Side-chain preferences of a minibinder against a bacterial alpha-beta barrel protein

The target is a bacterial stress responsive alpha-beta barrel domain protein. Its binding site is a mostly helical surface that extends over loop residues to a strand, and the binder, an 88-residue miniprotein, meets it chiefly with two helices.

Target sequence: MIVHIVLFKWQEGTSSETLESVVKSLEALKDKIPEILEISCGQNFSERAKGFEHGLMVKFSDRTALTTYASHPAHLEVVNNLIRPILVDIIALDYEI

Starting binder sequence: HQHQHQQQNLTPEEQRLQRMMDKRINQIAAITHKYGKLLSDEDLDEILDFRDWFLWEIDEYDEESEQRVERFYEKLQRAVEEALEAQR

A model of the two together, with the target as the first chain:
Amino acid sequence: MIVHIVLFKWQEGTSSETLESVVKSLEALKDKIPEILEISCGQNFSERAKGFEHGLMVKFSDRTALTTYASHPAHLEVVNNLIRPILVDIIALDYEI
Amino acid sequence: HQHQHQQQNLTPEEQRLQRMMDKRINQIAAITHKYGKLLSDEDLDEILDFRDWFLWEIDEYDEESEQRVERFYEKLQRAVEEALEAQR
Repeated sequence: MIVHIVLFKWQEGTSSETLESVVKSLEALKDKIPEILEISCGQNFSERAKGFEHGLMVKFSDRTALTTYASHPAHLEVVNNLIRPILVDIIALDYEI
Repeated sequence: HQHQHQQQNLTPEEQRLQRMMDKRINQIAAITHKYGKLLSDEDLDEILDFRDWFLWEIDEYDEESEQRVERFYEKLQRAVEEALEAQR
């Protein structure tokens, strides 16, 4: 099983409505991408956030499922239309359990 | 010098190259979806690296970037053909 974690740093002044739309669109991928076993996305409330305001966690059965997700048209649509326009920085972590 | 790729800054030639690259990116995604279970871990890692470059690191929609997309697409097609032959 693969755990895929992403931390997002957004442009200053991005509205809460915009960020809620990003979260909802990422969560909606569960219904569009069969390879997703679990998905969650939320606001980072840690004092150690270092400016990374949101986190995403996705679980996959194997590396093929992760790669299929990463290249999936529904995922690319969310990334290109909602995330990239407001993104300042990103950290990704992939590990096997 | 930001990584923003808004169309309002693109020339007609850059827009044409962007459309060509978008077409190939969709083809790469389709091949990965259909044949990804046949690919090695090394091939899958290369697809992830290519995607990370295209989504997060690409600076310009120019001929050099388009050629990089084309080279990766050809490499992926070869990897799939080899994997399919190994199934026989």

All structures and effects on binding described here come from calculation, not experiment.

In the starting model, binder helix 1 lies along target T64, T67, T68 and S71. Helix 2 runs from a salt bridge between its D45 and target R63 to a hydrophobic patch, where its W56 meets target V79, I83, L87 and I90. Each mutant is built on and compared with the template, the best design so far. All swaps are in the binder.

1. T32Y+K37L lowers predicted affinity. In the template, these helix 1 residues rest against target T67 and T64, respectively. The mutant cannot be placed reliably on the target, so its contacts are unknown. The tyrosine may be too bulky, but its effect cannot be separated from the loss of the lysine.

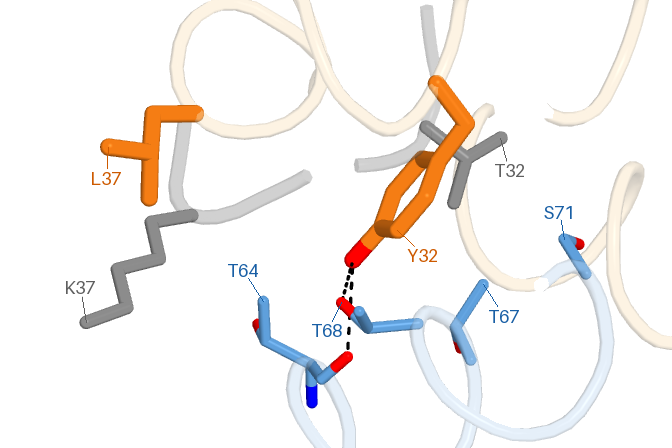
T32Y+K37L beside target T64, T67, T68 and S71, with old side chains in gray, new ones in orange and target residues in blue. Dashes in these pictures mark polar contacts in a single prediction; only those that persist from model to model count as bonds in the text.

2. With L44Q+W56F, computed binding goes down. Binder L44 normally contacts target R63, T64 and T67, while W56 covers the hydrophobic patch. The swaps remove nonpolar surface at both ends of helix 2, a plausible cost, although no dependable model of the complex shows which matters.

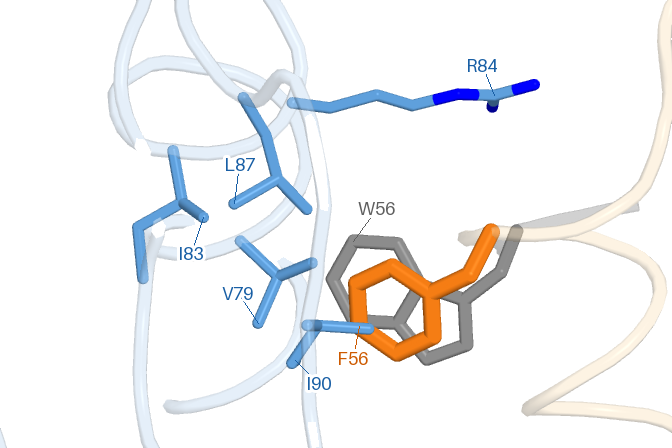
W56F among target V79, I83, R84, L87 and I90.

3. Predicted binding is weaker for A29V+H33Q+W56F. The swaps alter the side chains facing target S71, T68 and the hydrophobic patch, respectively, and leave the binder's position uncertain. W56F is shared with the previous mutant, but neither tests it alone.

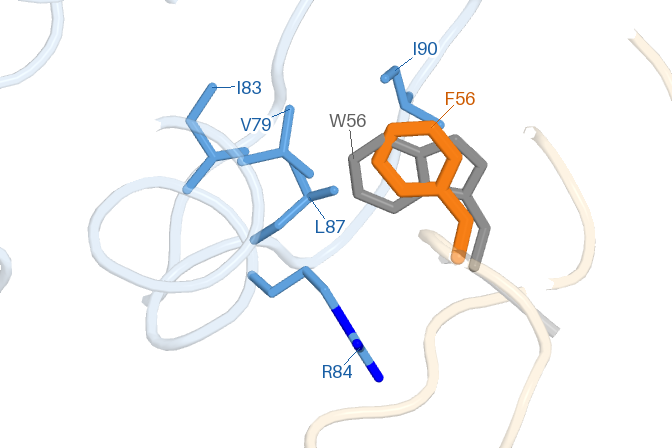
W56F and the surrounding target residues, including V79, L87 and I90.

4. G36L+R51P is computed to be unfavorable. Binder G36 only grazes target T64, whereas R51 lies against target A70 and hydrogen-bonds to its backbone. Proline cannot donate that bond and tends to distort helices, which offers a likely explanation, but the new contacts are unresolved and the leucine may contribute.

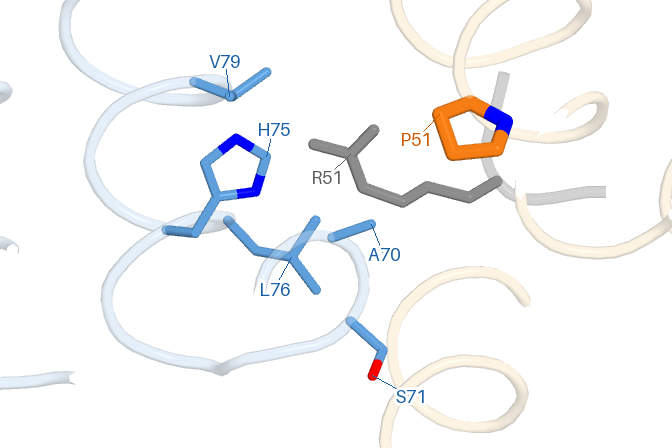
R51P near target A70, S71, H75, L76 and V79.

5. I25F+G36V greatly increases predicted affinity, and this mutant becomes the template. The old residues scarcely reach the target; now F25 sits against target L76, and V36 against T64 and T67. Binder L55 also gains packing with target R84, while binder T32 and I47 lose contact with T67, and H33 with T68. Filling underused space along helix 1 seems to outweigh those losses, though neither swap can take the credit alone.

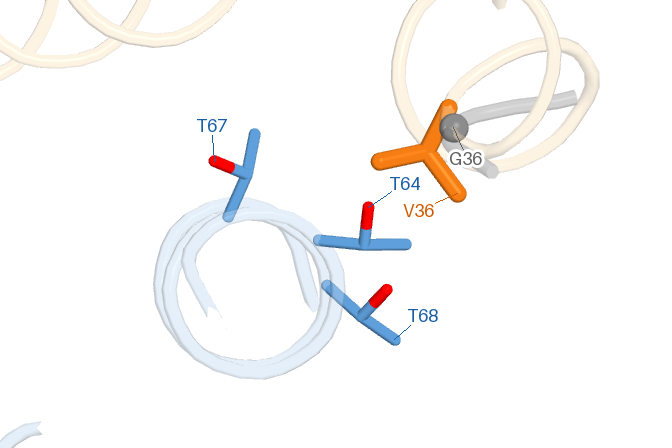
G36V facing target T64, T67 and T68.

6. Computed binding goes up with H33Q, which is carried forward. In the template, the histidine leans on target H72. Glutamine instead hydrogen-bonds to the backbone of target T68 and contacts S71, and binder I47 returns to target T67. A flexible, neutral amide probably reaches the backbone carbonyl more easily than the ring does. The same swap appears in mutant 3, showing that a combination's outcome need not hold for each member.

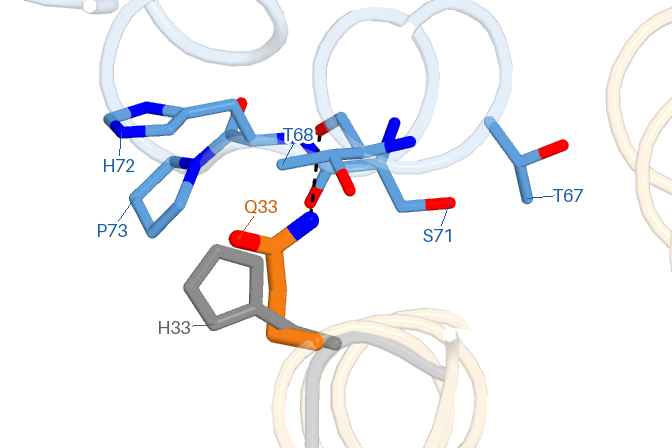
H33Q beside target T68, S71, H72 and P73.

7. For F25L+V36H+I47H, predicted binding is far weaker. The template's F25 touches target L76, while its V36 and I47 both touch T67. No trustworthy arrangement emerges for the mutant. Polar rings may fit poorly around T67, and leucine may cover L76 less well than phenylalanine.

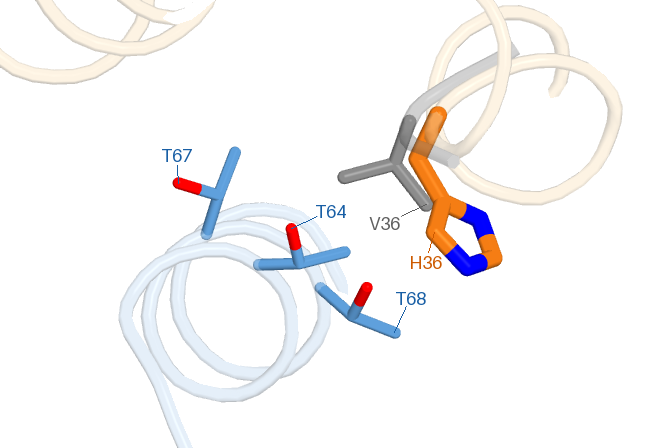
V36H next to target T64, T67 and T68.

8. Predicted affinity decreases with F25E+R51K+L55Q. E25 only brushes target L76 and N80. K51 contacts target A70 and S71 but lacks the arginine's hydrogen bonds to A70 and H75. Q55 retains target V79 and the backbone hydrogen bond to R84, yet no longer packs against R84. Placing polar groups by L76 and V79 may be the main cost, and gains elsewhere, including a hydrogen bond from binder Y61 to target R84, do not compensate.

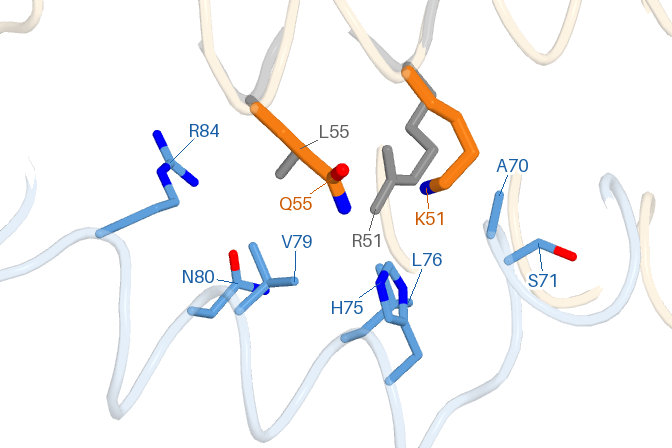
R51K+L55Q along target A70, S71, H75, L76, V79 and R84.

9. V36T+R51L+W56F is computed to be favorable, and all three swaps enter the template. T36 keeps target T67 and trades contact with T64 for a hydrogen bond to T68. L51 lies against target A70 and S71 without the arginine's hydrogen bonds. F56 holds target V79, L87 and I90 but releases I83 and R84. Elsewhere, binder L55 shifts its packing from target R84 to L76, and D45 packs against target R63. Neither arginine at 51 nor tryptophan at 56 appears essential, although the source of the gain is not isolated.

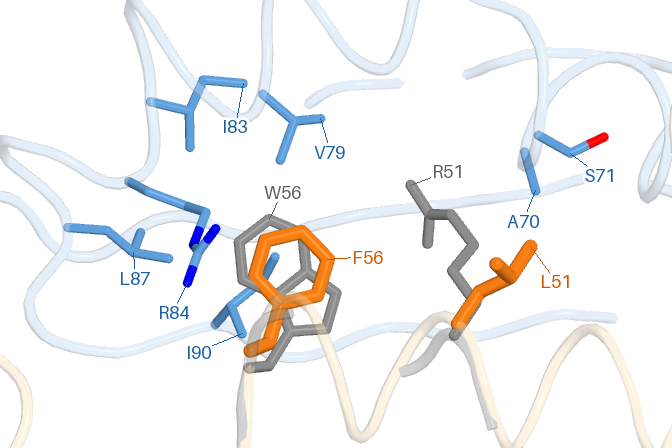
R51L+W56F with target A70, S71, V79, L87 and I90.

10. Computed binding goes down with Q2F+L55W. Binder Q2 hardly reaches target V88, whereas F2 meets D89 and I90. W55 preserves the leucine's contacts and adds packing against target N80 and R84. These contacts do not explain the decline, but they show that touching more of the target need not help.

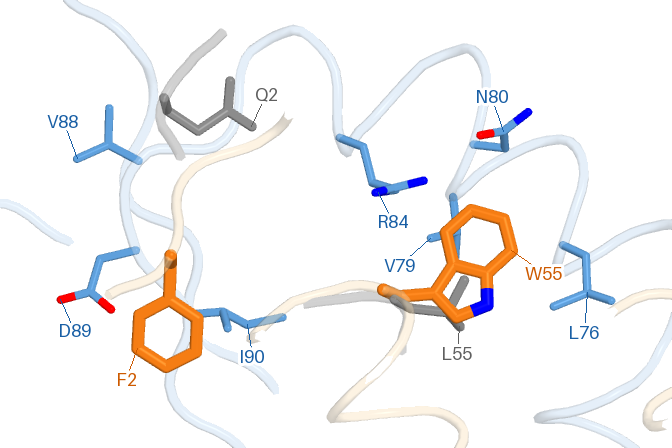
Q2F+L55W near target L76, V79, N80, R84, D89 and I90.

11. A29L+T36V+I58A leaves predicted affinity about the same, and the template is kept. L29 settles against target S71 and L76, which alanine only skims, and V36 exchanges the hydrogen bond to target T68 for contact with T64. Binder position 58 makes no lasting contact either way. Binder Q33 loses target H72 and P73, so gains and losses may cancel.

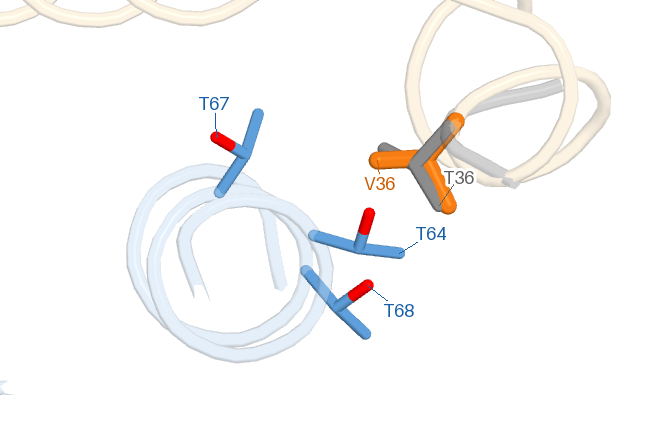
T36V beside target T64, T67 and T68.

12. F56L weakens predicted binding. Phenylalanine spans target V79, L87 and I90, but leucine reaches only I90. Packing is also lost between binder L55 and target V79, and between binder D45 and target R63. Hydrophobicity alone seems insufficient here, as the patch apparently needs the breadth of an aromatic ring.

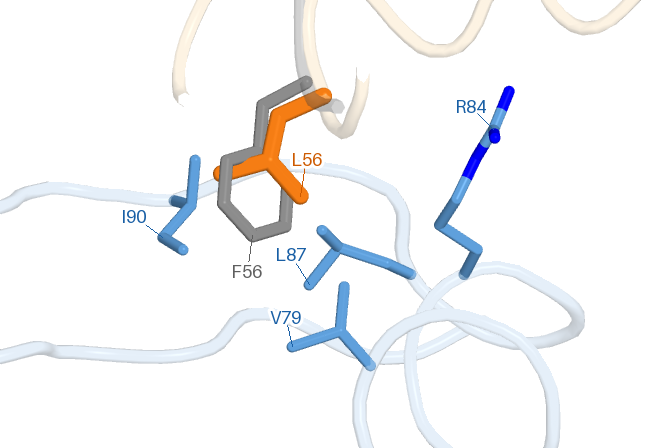
F56L against target V79, R84, L87 and I90.

13. With T36V alone, computed binding is essentially unchanged, so T36 stays. Both side chains touch target T67; threonine adds a hydrogen bond to T68, and valine a contact with T64. Their shared small, branched shape probably matters more than the hydroxyl. This also suggests that the gain in mutant 9 comes from position 51, position 56 or both.

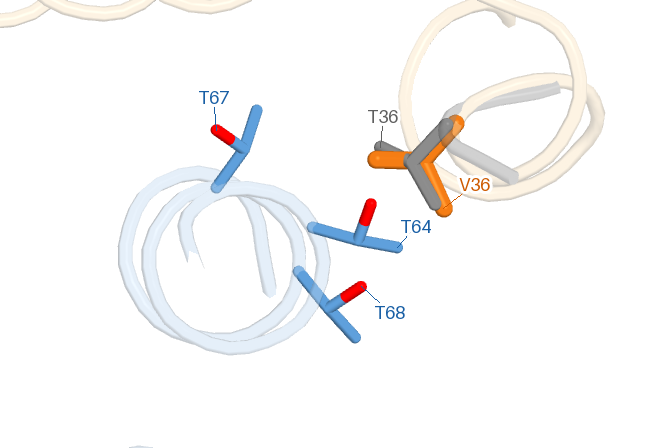
The single swap T36V, with target T64, T67 and T68.

14. T32Q sharply decreases predicted affinity. In the template, T32 rests on target S71, and with glutamine the complex can no longer be modelled with confidence. The helix may pass too close to the target here to admit a longer side chain, a reading consistent with the tyrosine in mutant 1.

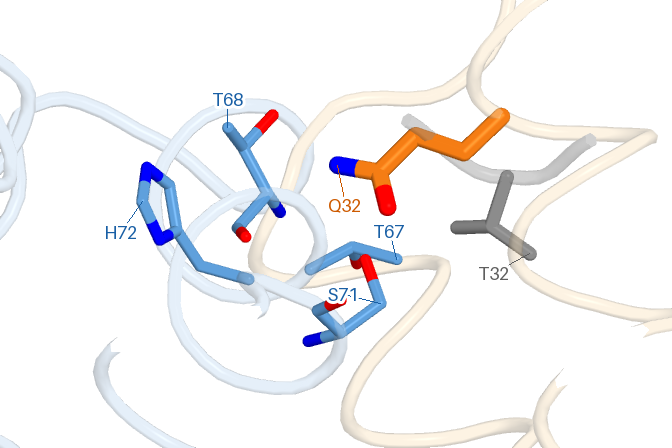
T32Q overlaid on the template's pose, near target T67, T68, S71 and H72.

15. H1Y+Q2V makes little difference to predicted binding and is not retained. Binder position 1 has no stable contact before or after, and V2 loses only a glancing touch on target V88. The tip of the chain appears to contribute little.

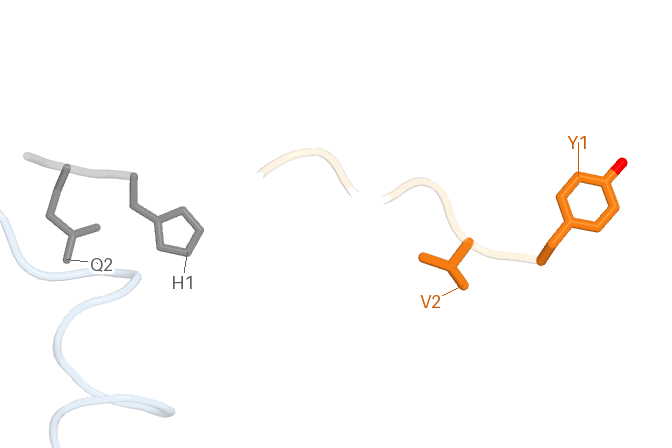
H1Y+Q2V with the old binder overlaid on the new pose and no target residue near enough to draw.

16. K37S+I47D is computed to be unfavorable. The short serine retains little of the lysine's contact with target T64. D47 still meets target T67, but puts a charge where a hydrocarbon lay, and binder D45 loses its packing on target R63. Either the shorter reach or the cost of partly burying a carboxylate could be responsible.

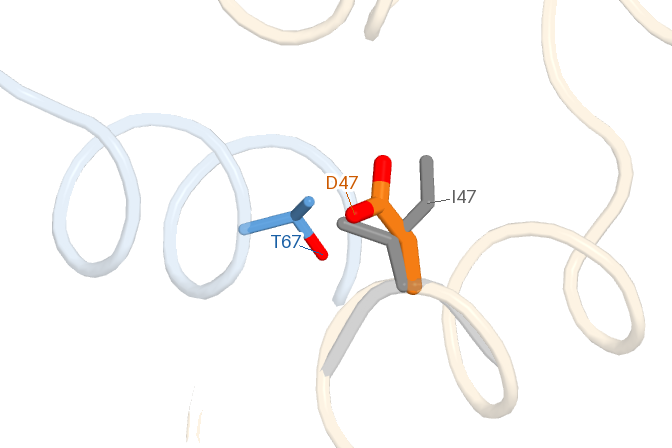
I47D against target T67.

17. Computed binding goes down steeply with A29Y+Q33E+D45Q. Y29 spreads over target S71, H72 and P73, the surface previously held by binder Q33. E33 has no stable contact, forfeiting the hydrogen bonds to target T68 and S71, and Q45 loses the salt bridge to R63. Binder T32 and T36 also lose packing on target S71 and T67, respectively. Crowding by tyrosine, glutamate's inability to donate a hydrogen bond and the missing charge pair could each contribute.

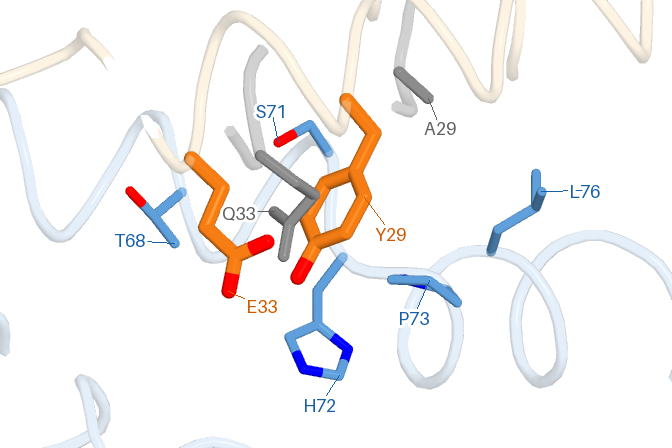
A29Y+Q33E around target T68, S71, H72, P73 and L76.

18. Predicted affinity holds roughly steady with Q2N+T36V, and the template stands. N2 makes no persistent contact, V36 again touches target T64 and T67 without the bond to T68, and binder Q33 loses target H72. The result agrees with the tolerance seen in mutants 13 and 15.

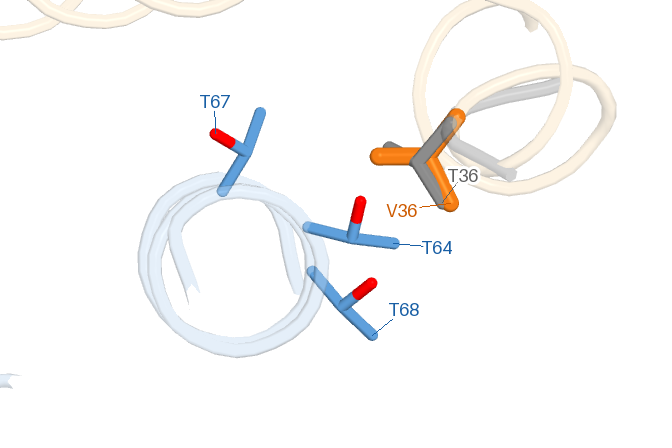
T36V opposite target T64, T67 and T68.

19. K37L+L48I+F56V gives much weaker predicted binding. In the template, K37 contacts target T64, L48 contacts L66 and T67, and F56 covers the hydrophobic patch. The mutant has no reliable placement. Given mutant 12, valine is probably too small at position 56, though the other swaps may add to the loss.

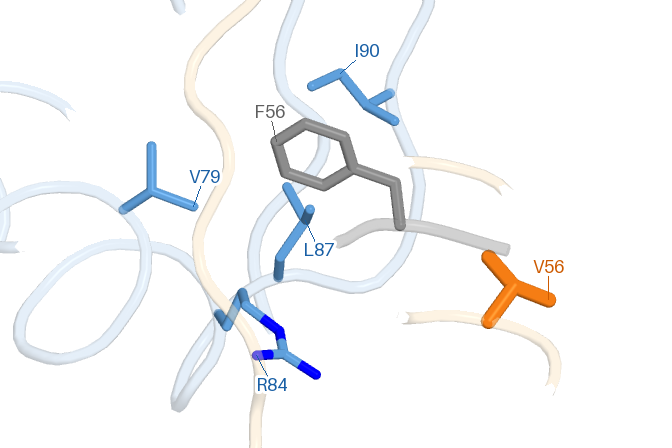
F56V overlaid on the template's pose, with target V79, R84, L87 and I90.

The best design overall is mutant 9, which differs from the start by I25F+H33Q+G36T+R51L+W56F. Its predicted binding is far stronger than that of the starting binder, and its interface is modelled with confidence.

Final binder sequence: HQHQHQQQNLTPEEQRLQRMMDKRFNQIAAITQKYTKLLSDEDLDEILDFLDWFLFEIDEYDEESEQRVERFYEKLQRAVEEALEAQR

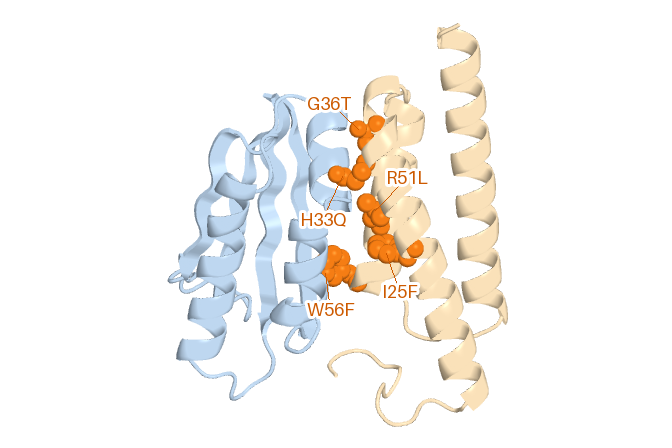
The whole final complex, with the target in pale blue, the binder in pale orange and side chains that differ from the start as orange spheres.

On binder helix 1, the predictions favor a compact threonine at 32 against target S71 and a neutral glutamine at 33 that hydrogen-bonds to T68 and S71, both supported by single swaps. They also favor phenylalanine at 25 against target L76, together with a small branched residue at 36 against T67, where threonine and valine serve about equally.

On helix 2, the clearest preference is for an aromatic ring at 56 over target V79, L87 and I90. Combined swaps give more tentative support to leucines at 44, 48, 51 and 55, isoleucine at 47 and an aspartate at 45 paired with target R63, as well as to the lysine at 37 on helix 1. The predictions argue against lengthening residue 32 or shrinking residue 56 to an aliphatic side chain and, less firmly, against bulk at 36, polar groups at 25, 44, 47 or 55, and proline within helix 2.